The target is a GIY-YIG nuclease family protein from Gammaproteobacteria. The site is a largely helical surface that mixes aliphatic side chains with polar ones.

Target sequence: MTRRKANQYFHVYILVSQSAESVVKVGKANNLSRTRSLARMGYAGRHDWSHIASFPMNSNHEALALESLVIAKLSNQGYKLPRMSWTNLINGKPSYADECFSCSAEHAITVANEMASLIEQHI

Starting minibinder, 65 residues: SEEEESEAFISEVLAILADKDPALFSRAFEHVMKYYRARGDLTPEERLAELKETVTFIESLFLSQ

Folding the sequences together gives this model.
Amino acid sequence: MTRRKANQYFHVYILVSQSAESVVKVGKANNLSRTRSLARMGYAGRHDWSHIASFPMNSNHEALALESLVIAKLSNQGYKLPRMSWTNLINGKPSYADECFSCSAEHAITVANEMASLIEQHI
Amino acid sequence: SEEEESEAFISEVLAILADKDPALFSRAFEHVMKYYRARGDLTPEERLAELKETVTFIESLFLSQ
């Protein structure tokens, strides 16, 4: 990010899990505690989520645009994994995971950088 | 939902245009960002209407090629 406000309220994040198969998660959040929470819950049946990269944005709509473009690009490249059901270990309730990808963490970061640059050129 | 499907379609088209036609991407993206800026202030019915208008706008760009 070449421009940054004093107060950062929104970001797109990339997480990786290296369990049986490497899985990347792309998401949007207002704080950086999300990674620990997802690992504790057992998101997508995994407990080893690691935060790999964060892309702070100036607004919610810019973060939404970035998240949407990254997800769309990775999906168009054939990396989107089917919707996965899992059980939240904190509350015992079933849930779903829709934003998981089979690409490498390095590839997801490359795509996110490309999409962030694209957004920056057009705002 | 129909809203989610339309948003996914728009994003998928934008990602394709980014690779294949940057000038067309720029025009489509400018329009889509107007929607994203307004999105939080719209009712679900208004969002769907704006998404349909956005899809129509993107389609019209292809016809003008």

All structures and binding effects described here are computed, and none is an experimental finding.

On the binder's first helix, Ser11 lies against target Ser68, Leu14 against Leu69, and Ala15 against Ala72 and Lys73. Glu12 has a backbone hydrogen bond with target Asn76, and Asp19 a salt bridge with Lys73. On the second helix, Phe25, Ser26 and Phe29 meet the target patch of Leu118, Ile119 and His122, while Met33, Tyr36 and Arg37 cover His61, Leu64 and Ala65. Throughout, residues cited from 11 to 37 are the binder's, and those from 61 upward are the target's. Each mutant is made from, and compared with, the best design so far, called the incumbent.

## Mutant 1: Ile16Tyr + Ser26Leu

Carrying Ile16Tyr + Ser26Leu, the design is predicted to be a far weaker binder than the incumbent. Originally, Ile16 grazes target Asn76 and Ser26 hydrogen-bonds to His122. The mutant cannot be placed reliably on the target. Added bulk at either position may be responsible, but the two effects cannot be separated.

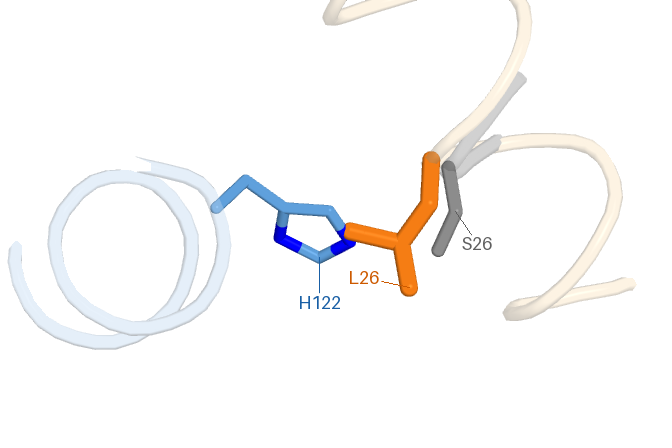
Ser26Leu beside target His122, with the mutant laid onto the earlier pose, the old side chain gray, the new one orange and the target residue blue. Throughout, dashed lines are the polar contacts of just the one model drawn; the text counts only contacts that most of the models share.

## Mutant 2: Glu12Asp

Should Glu12Asp be adopted, the target is expected to be held more weakly. The backbone hydrogen bond to target Asn76 disappears, and Asp12 only brushes Ala72 and Asn76. Since the charge is unchanged, the cause may be aspartate's shorter reach or its lower helix propensity.

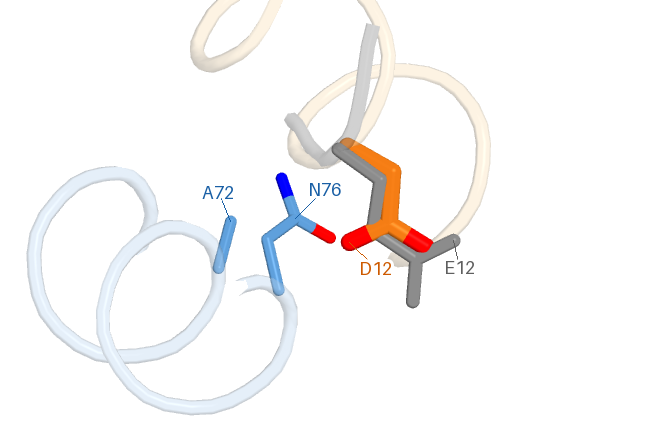
Glu12Asp with target Ala72 and Asn76.

## Mutant 3: Glu12Arg + Leu14Ile

Predicted binding with Glu12Arg + Leu14Ile holds, and the starting design remains the incumbent. Arg12 keeps the backbone bond to target Asn76 and rests on Ala72, Ile14 takes over leucine's contact with Leu69, and binder Ile16 settles against Asn76. At least in combination, a charge reversal and an exchange of aliphatic isomers appear tolerated.

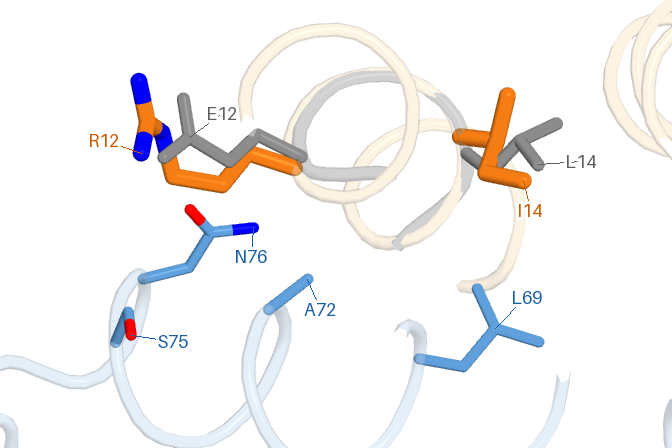
Glu12Arg + Leu14Ile with target Leu69, Ala72, Ser75 and Asn76.

## Mutant 4: Ala15Val

After Ala15Val, the binder shows a computed gain in affinity, and this mutant becomes the incumbent. Like alanine, Val15 sits against target Ala72 and Lys73, but its extra methyl groups plausibly fill the space better. Binder Glu12 now meets Ala72, and Ala18 meets Leu118. The salt bridge from Asp19 to target Lys73 is lost, which suggests that closer packing outweighs it.

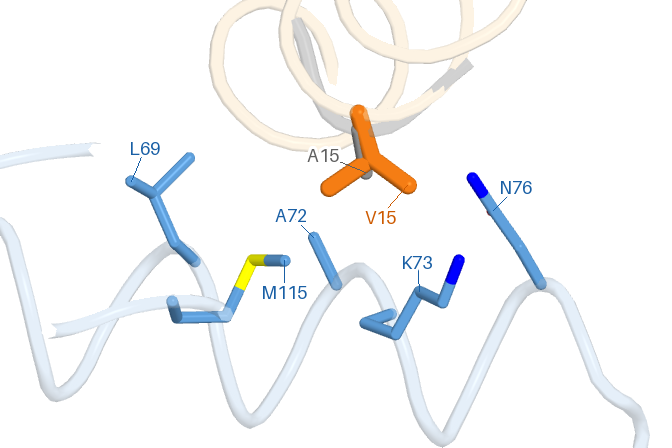
Ala15Val among target Leu69, Ala72, Lys73, Asn76 and Met115.

## Mutant 5: Phe29Tyr + Arg37Glu

Per the model, Phe29Tyr + Arg37Glu probably impairs recognition of the target severely. Tyr29 retains the contacts with target Ile119 and His122, and Glu37 stays on His61 and adds a hydrogen bond to it, while Glu12 leaves Ala72. These small shifts do not explain so large a loss. Burying a hydroxyl or reversing a charge could each contribute.

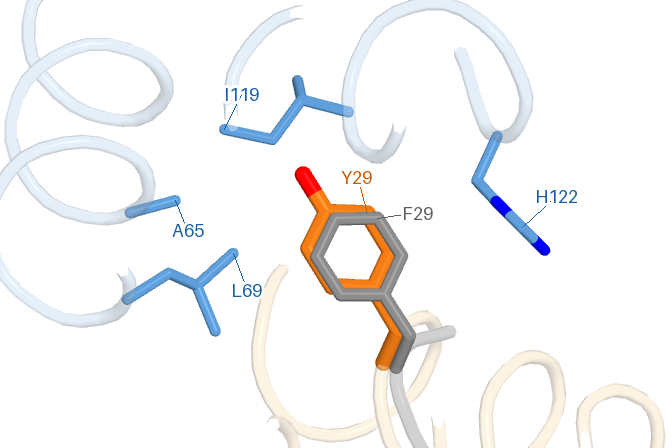
Phe29Tyr with target Ala65, Leu69, Ile119 and His122.

## Mutant 6: Tyr36Phe

Carrying Tyr36Phe, the design is predicted to bind much like the incumbent, which stays. In the incumbent, Tyr36 lies across target His61, Leu64 and Ala65 and hydrogen-bonds to Ser68. Phe36 keeps only Leu64 and Ala65, while binder Phe29 picks up Ile123. The ring seems to matter more than its hydroxyl.

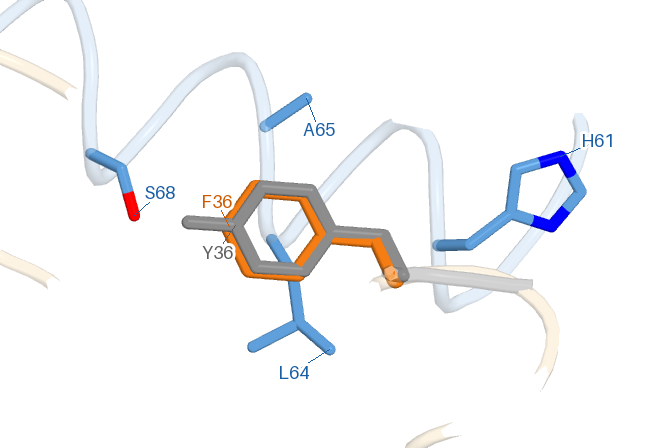
Tyr36Phe with target His61, Leu64, Ala65 and Ser68.

## Mutant 7: Phe25Gln

Should Phe25Gln be adopted, the target is expected to be held about equally tightly, so the substitution is not kept. Phe25 rests on target Leu118 and His122, whereas Gln25 finds no lasting partner. The binder also adopts a different pose, so the tie does not establish that the ring is dispensable in the original arrangement.

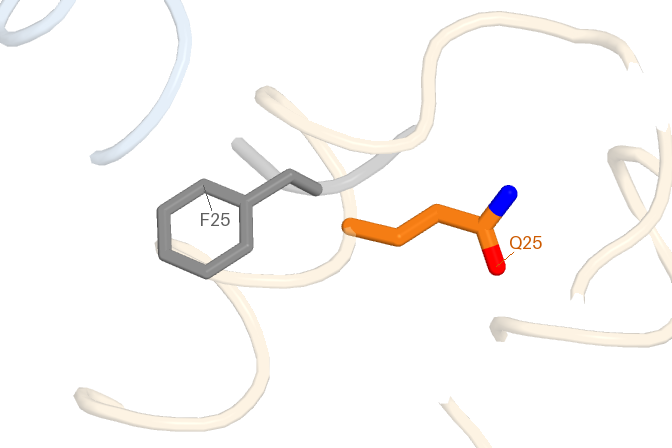
Phe25Gln, with the earlier binder laid onto the new pose.

## Mutant 8: Ala18Asp + Tyr36His

Modelled binding with Ala18Asp + Tyr36His worsens sharply. Asp18 still touches target Leu118, but sets a carboxylate against a hydrocarbon side chain. His36 keeps His61 and Leu64 while giving up Ala65 and the bond to Ser68. Binder Val15 gains Asn76, and Glu12 loses Ala72. Both substitutions bring polarity to nonpolar contacts, and either could be costly.

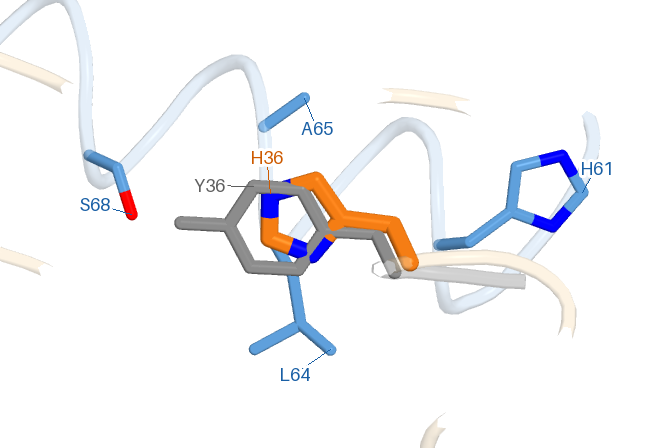
Tyr36His with target His61, Leu64, Ala65 and Ser68.

## Mutant 9: Ser11Ala + Ser26Ala

After Ser11Ala + Ser26Ala, the binder shows a predicted gain in affinity, and both substitutions join Val15 in the incumbent. Ala11 stays against target Ser68, while Ala26 trades serine's hydrogen bond to His122 for a glancing touch. Binder Phe29 gains Ile123, and Tyr36 loses its bond to Ser68. Alanine favors helices and is cheaper to bury than serine, which may explain the gain, though neither substitution can be credited alone.

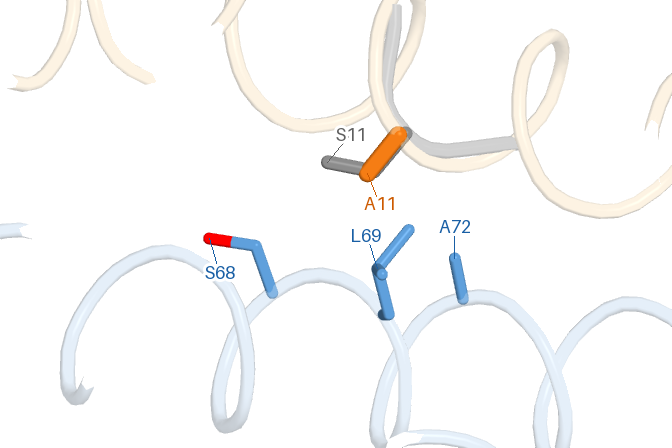
Ser11Ala with target Ser68, Leu69 and Ala72.

## Mutant 10: Leu14Phe

Per the model, Leu14Phe probably causes a large loss in recognition of the target. Leu14 nestles against target Leu69, but with phenylalanine no dependable complex emerges. Given that isoleucine is tolerated in mutant 3, the likely difficulty is the size and flat shape of the ring.

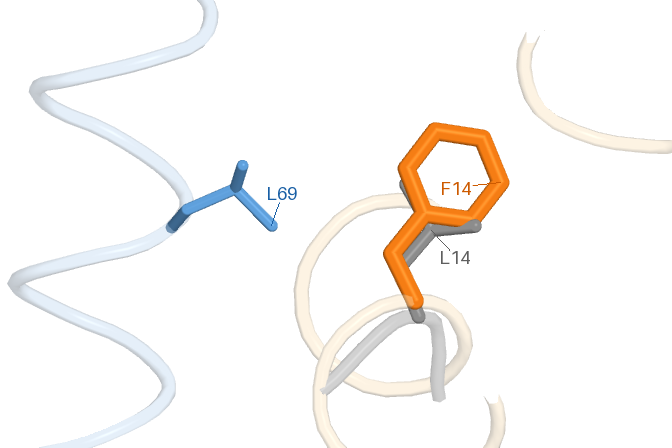
Leu14Phe with target Leu69.

## Mutant 11: Glu12Lys

Carrying Glu12Lys, the design is computed to bind about as well as the incumbent, which is retained. Lys12 preserves the contact with target Ala72 and adds packing and a backbone hydrogen bond at Asn76, while binder Tyr36 regains its bond to Ser68. These additions bring no clear benefit, and the sign of the charge at position 12 again seems unimportant.

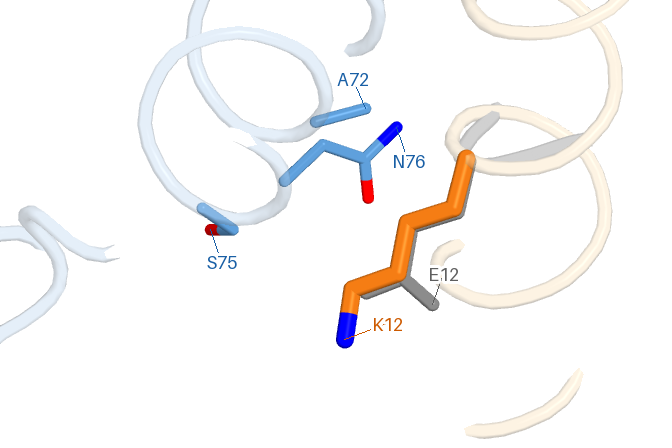
Glu12Lys with target Ala72, Ser75 and Asn76.

## Mutant 12: Ala18Tyr + Met33Leu

Should Ala18Tyr + Met33Leu be adopted, the target is expected to be held far more weakly. Tyr18 remains on target Leu118. Met33 skims His61, Ala65 and Ile123, whereas Leu33 lies against His122. Elsewhere, binder Val15 exchanges Leu69 for Asn76, Phe29 exchanges Ile123 for Leu69, and Glu12 loses Ala72. Either tyrosine's bulk or leucine's branching may be shifting the helices into a poorer fit.

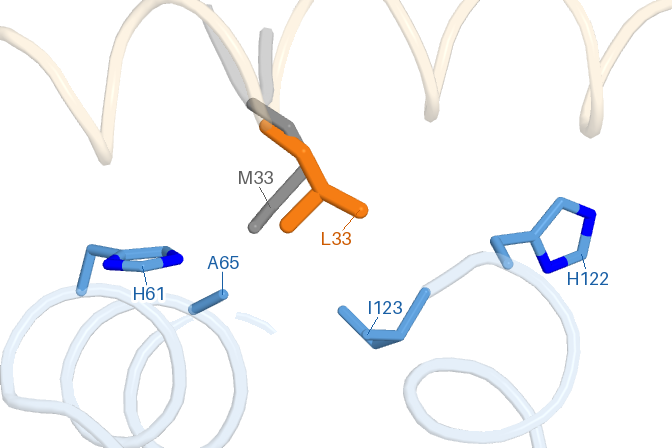
Met33Leu with target His61, Ala65, His122 and Ile123.

## Mutant 13: Glu12His + Tyr36Asp

Predicted binding with Glu12His + Tyr36Asp worsens greatly. His12 keeps target Ala72 and hydrogen-bonds to Asn76, but Asp36 abandons Leu64 and Ala65 and only grazes His61. Loss of the aromatic ring at position 36 is the likelier cause, although this pair does not isolate it.

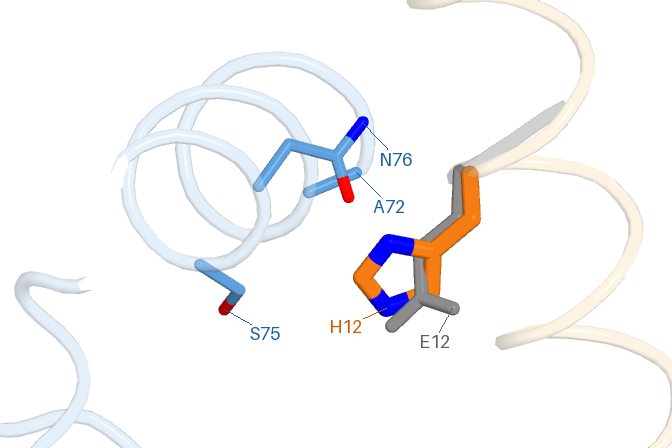
Glu12His with target Ala72, Ser75 and Asn76.

## Mutant 14: Ala11Val + Val15Thr

After Ala11Val + Val15Thr, the binder shows a large computed loss in affinity. In the incumbent, Ala11 faces target Ser68, and Val15 fits against Leu69, Ala72 and Lys73. The mutant has no well-defined binding mode. Valine may crowd position 11, or threonine's hydroxyl may be ill suited to the place a methyl occupies in Val15.

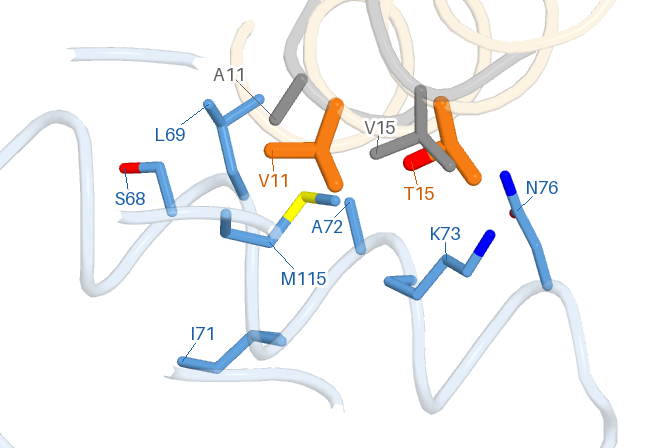
Ala11Val + Val15Thr laid onto the earlier pose, near target Ser68, Leu69, Ala72 and Lys73.

## Mutant 15: Tyr36Glu

Per the model, Tyr36Glu probably impairs recognition of the target substantially. Tyrosine's packing against target Leu64 and Ala65 gives way to a marginal contact with His61, and binder Glu12 slips off Ala72. Set beside the neutral Tyr36Phe, this single substitution suggests that the patch needs a broad nonpolar face, which a carboxylate cannot offer.

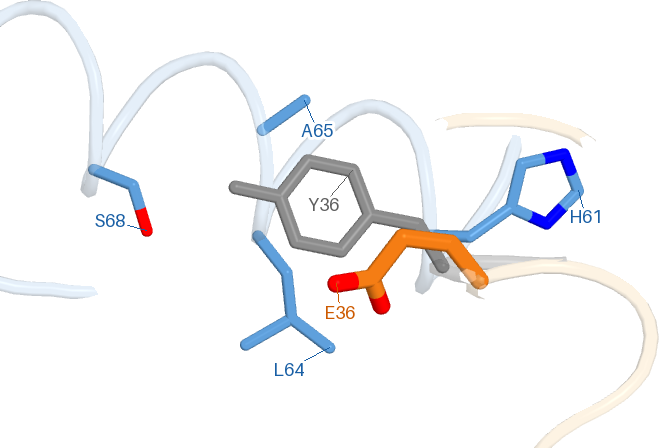
Tyr36Glu with target His61, Leu64, Ala65 and Ser68.

## Mutant 16: Asp21Asn

Carrying Asp21Asn, the design is predicted to be about as strong a binder as the incumbent, and does not replace it. Position 21 lies in a binder loop, where neither residue makes persistent contact with the target. That presumably explains why removing the charge has little effect.

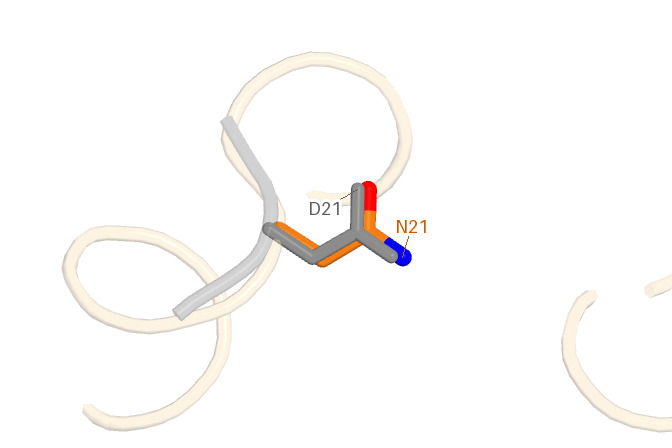
Asp21Asn in close-up.

## Mutant 17: Phe29Ile

Should Phe29Ile be adopted, the modelled hold on the target becomes much weaker. Phe29 spans target Ile119, His122 and Ile123, but Ile29 reaches only His122. The first helix is affected too: Glu12 loses Ala72, Ala18 loses Leu118, and Val15 trades Leu69 for Asn76. Hydrophobicity alone appears insufficient here, and the ring's reach may help seat both helices.

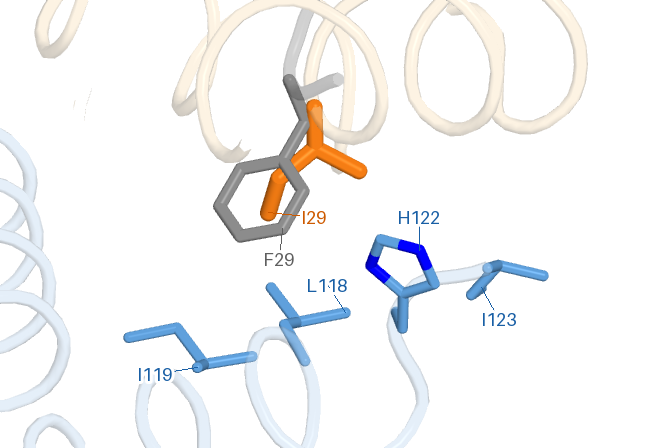
Phe29Ile with target Leu118, Ile119, His122 and Ile123.

## Mutant 18: Val15His

Computed binding with Val15His worsens markedly. Where valine fits against target Leu69, Ala72 and Lys73, histidine leaves the binder without a trustworthy placement. Its imidazole ring is probably too large or too polar for this space.

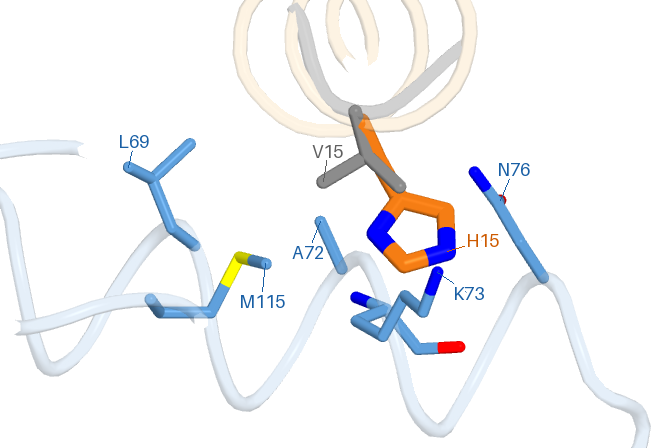
Val15His laid onto the earlier pose, among target Leu69, Ala72, Lys73, Asn76 and Met115.

## Mutant 19: Val15Ile + Ile16Leu

After Val15Ile + Ile16Leu, the binder shows a predicted loss in affinity relative to the incumbent. Ile15 keeps valine's partners and also reaches target Met115, while Leu16 loses the light touch on Asn76. Binder Tyr36 recovers its bond to Ser68, but Glu12 leaves Ala72. Isoleucine may overfill position 15, although the change at 16 could also be responsible.

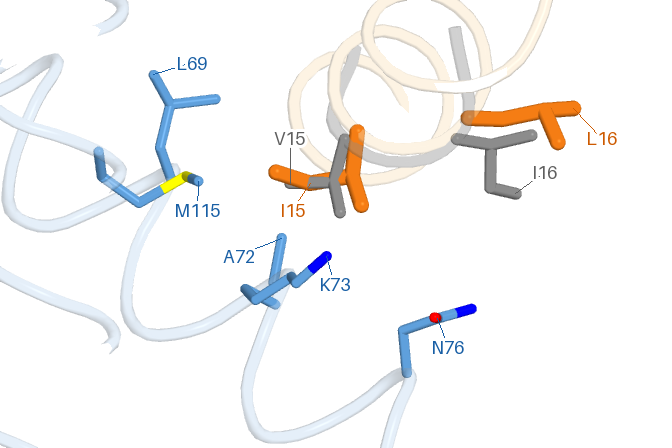
Val15Ile + Ile16Leu with target Leu69, Ala72, Lys73, Asn76 and Met115.

## What the target wants from a binder

The best design overall is mutant 9, which carries Ser11Ala + Ala15Val + Ser26Ala and is predicted to bind far better than the starting design, with a confidently modelled interface.

Final sequence: SEEEESEAFIAEVLVILADKDPALFARAFEHVMKYYRARGDLTPEERLAELKETVTFIESLFLSQ

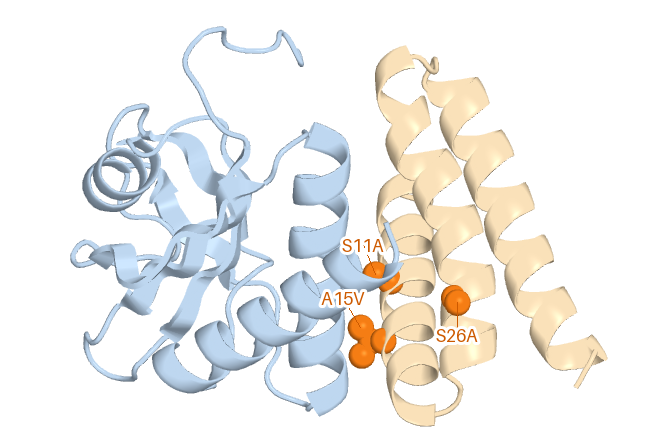
The final complex, with the target pale blue, the binder pale orange and the side chains that differ from the start as orange spheres.

The predictions favor closely fitted nonpolar packing from two binder helices. On the first, they favor a leucine-sized aliphatic residue at 14 against target Leu69, and valine at 15 against Leu69, Ala72 and Lys73. On the second, they favor phenylalanine at 29 across target Ile119, His122 and Ile123, and tyrosine or phenylalanine at 36 over Leu64 and Ala65. Alanines at 11 and 26 are favored as a pair. Binder Ala18, Phe25 and Arg37 complete the interface, although their individual requirements remain unresolved. Position 12 accepts long side chains of either charge, and loop position 21 accepts asparagine.

The predictions disfavor aspartate at 12, phenylalanine at 14, histidine at 15, isoleucine at 29 and glutamate at 36. Larger residues at 11, 18 and 26 are suspect, but appear only alongside other substitutions. Extra hydrogen bonds are an unreliable guide on this surface, since both predicted improvements give up polar interactions while gaining packing.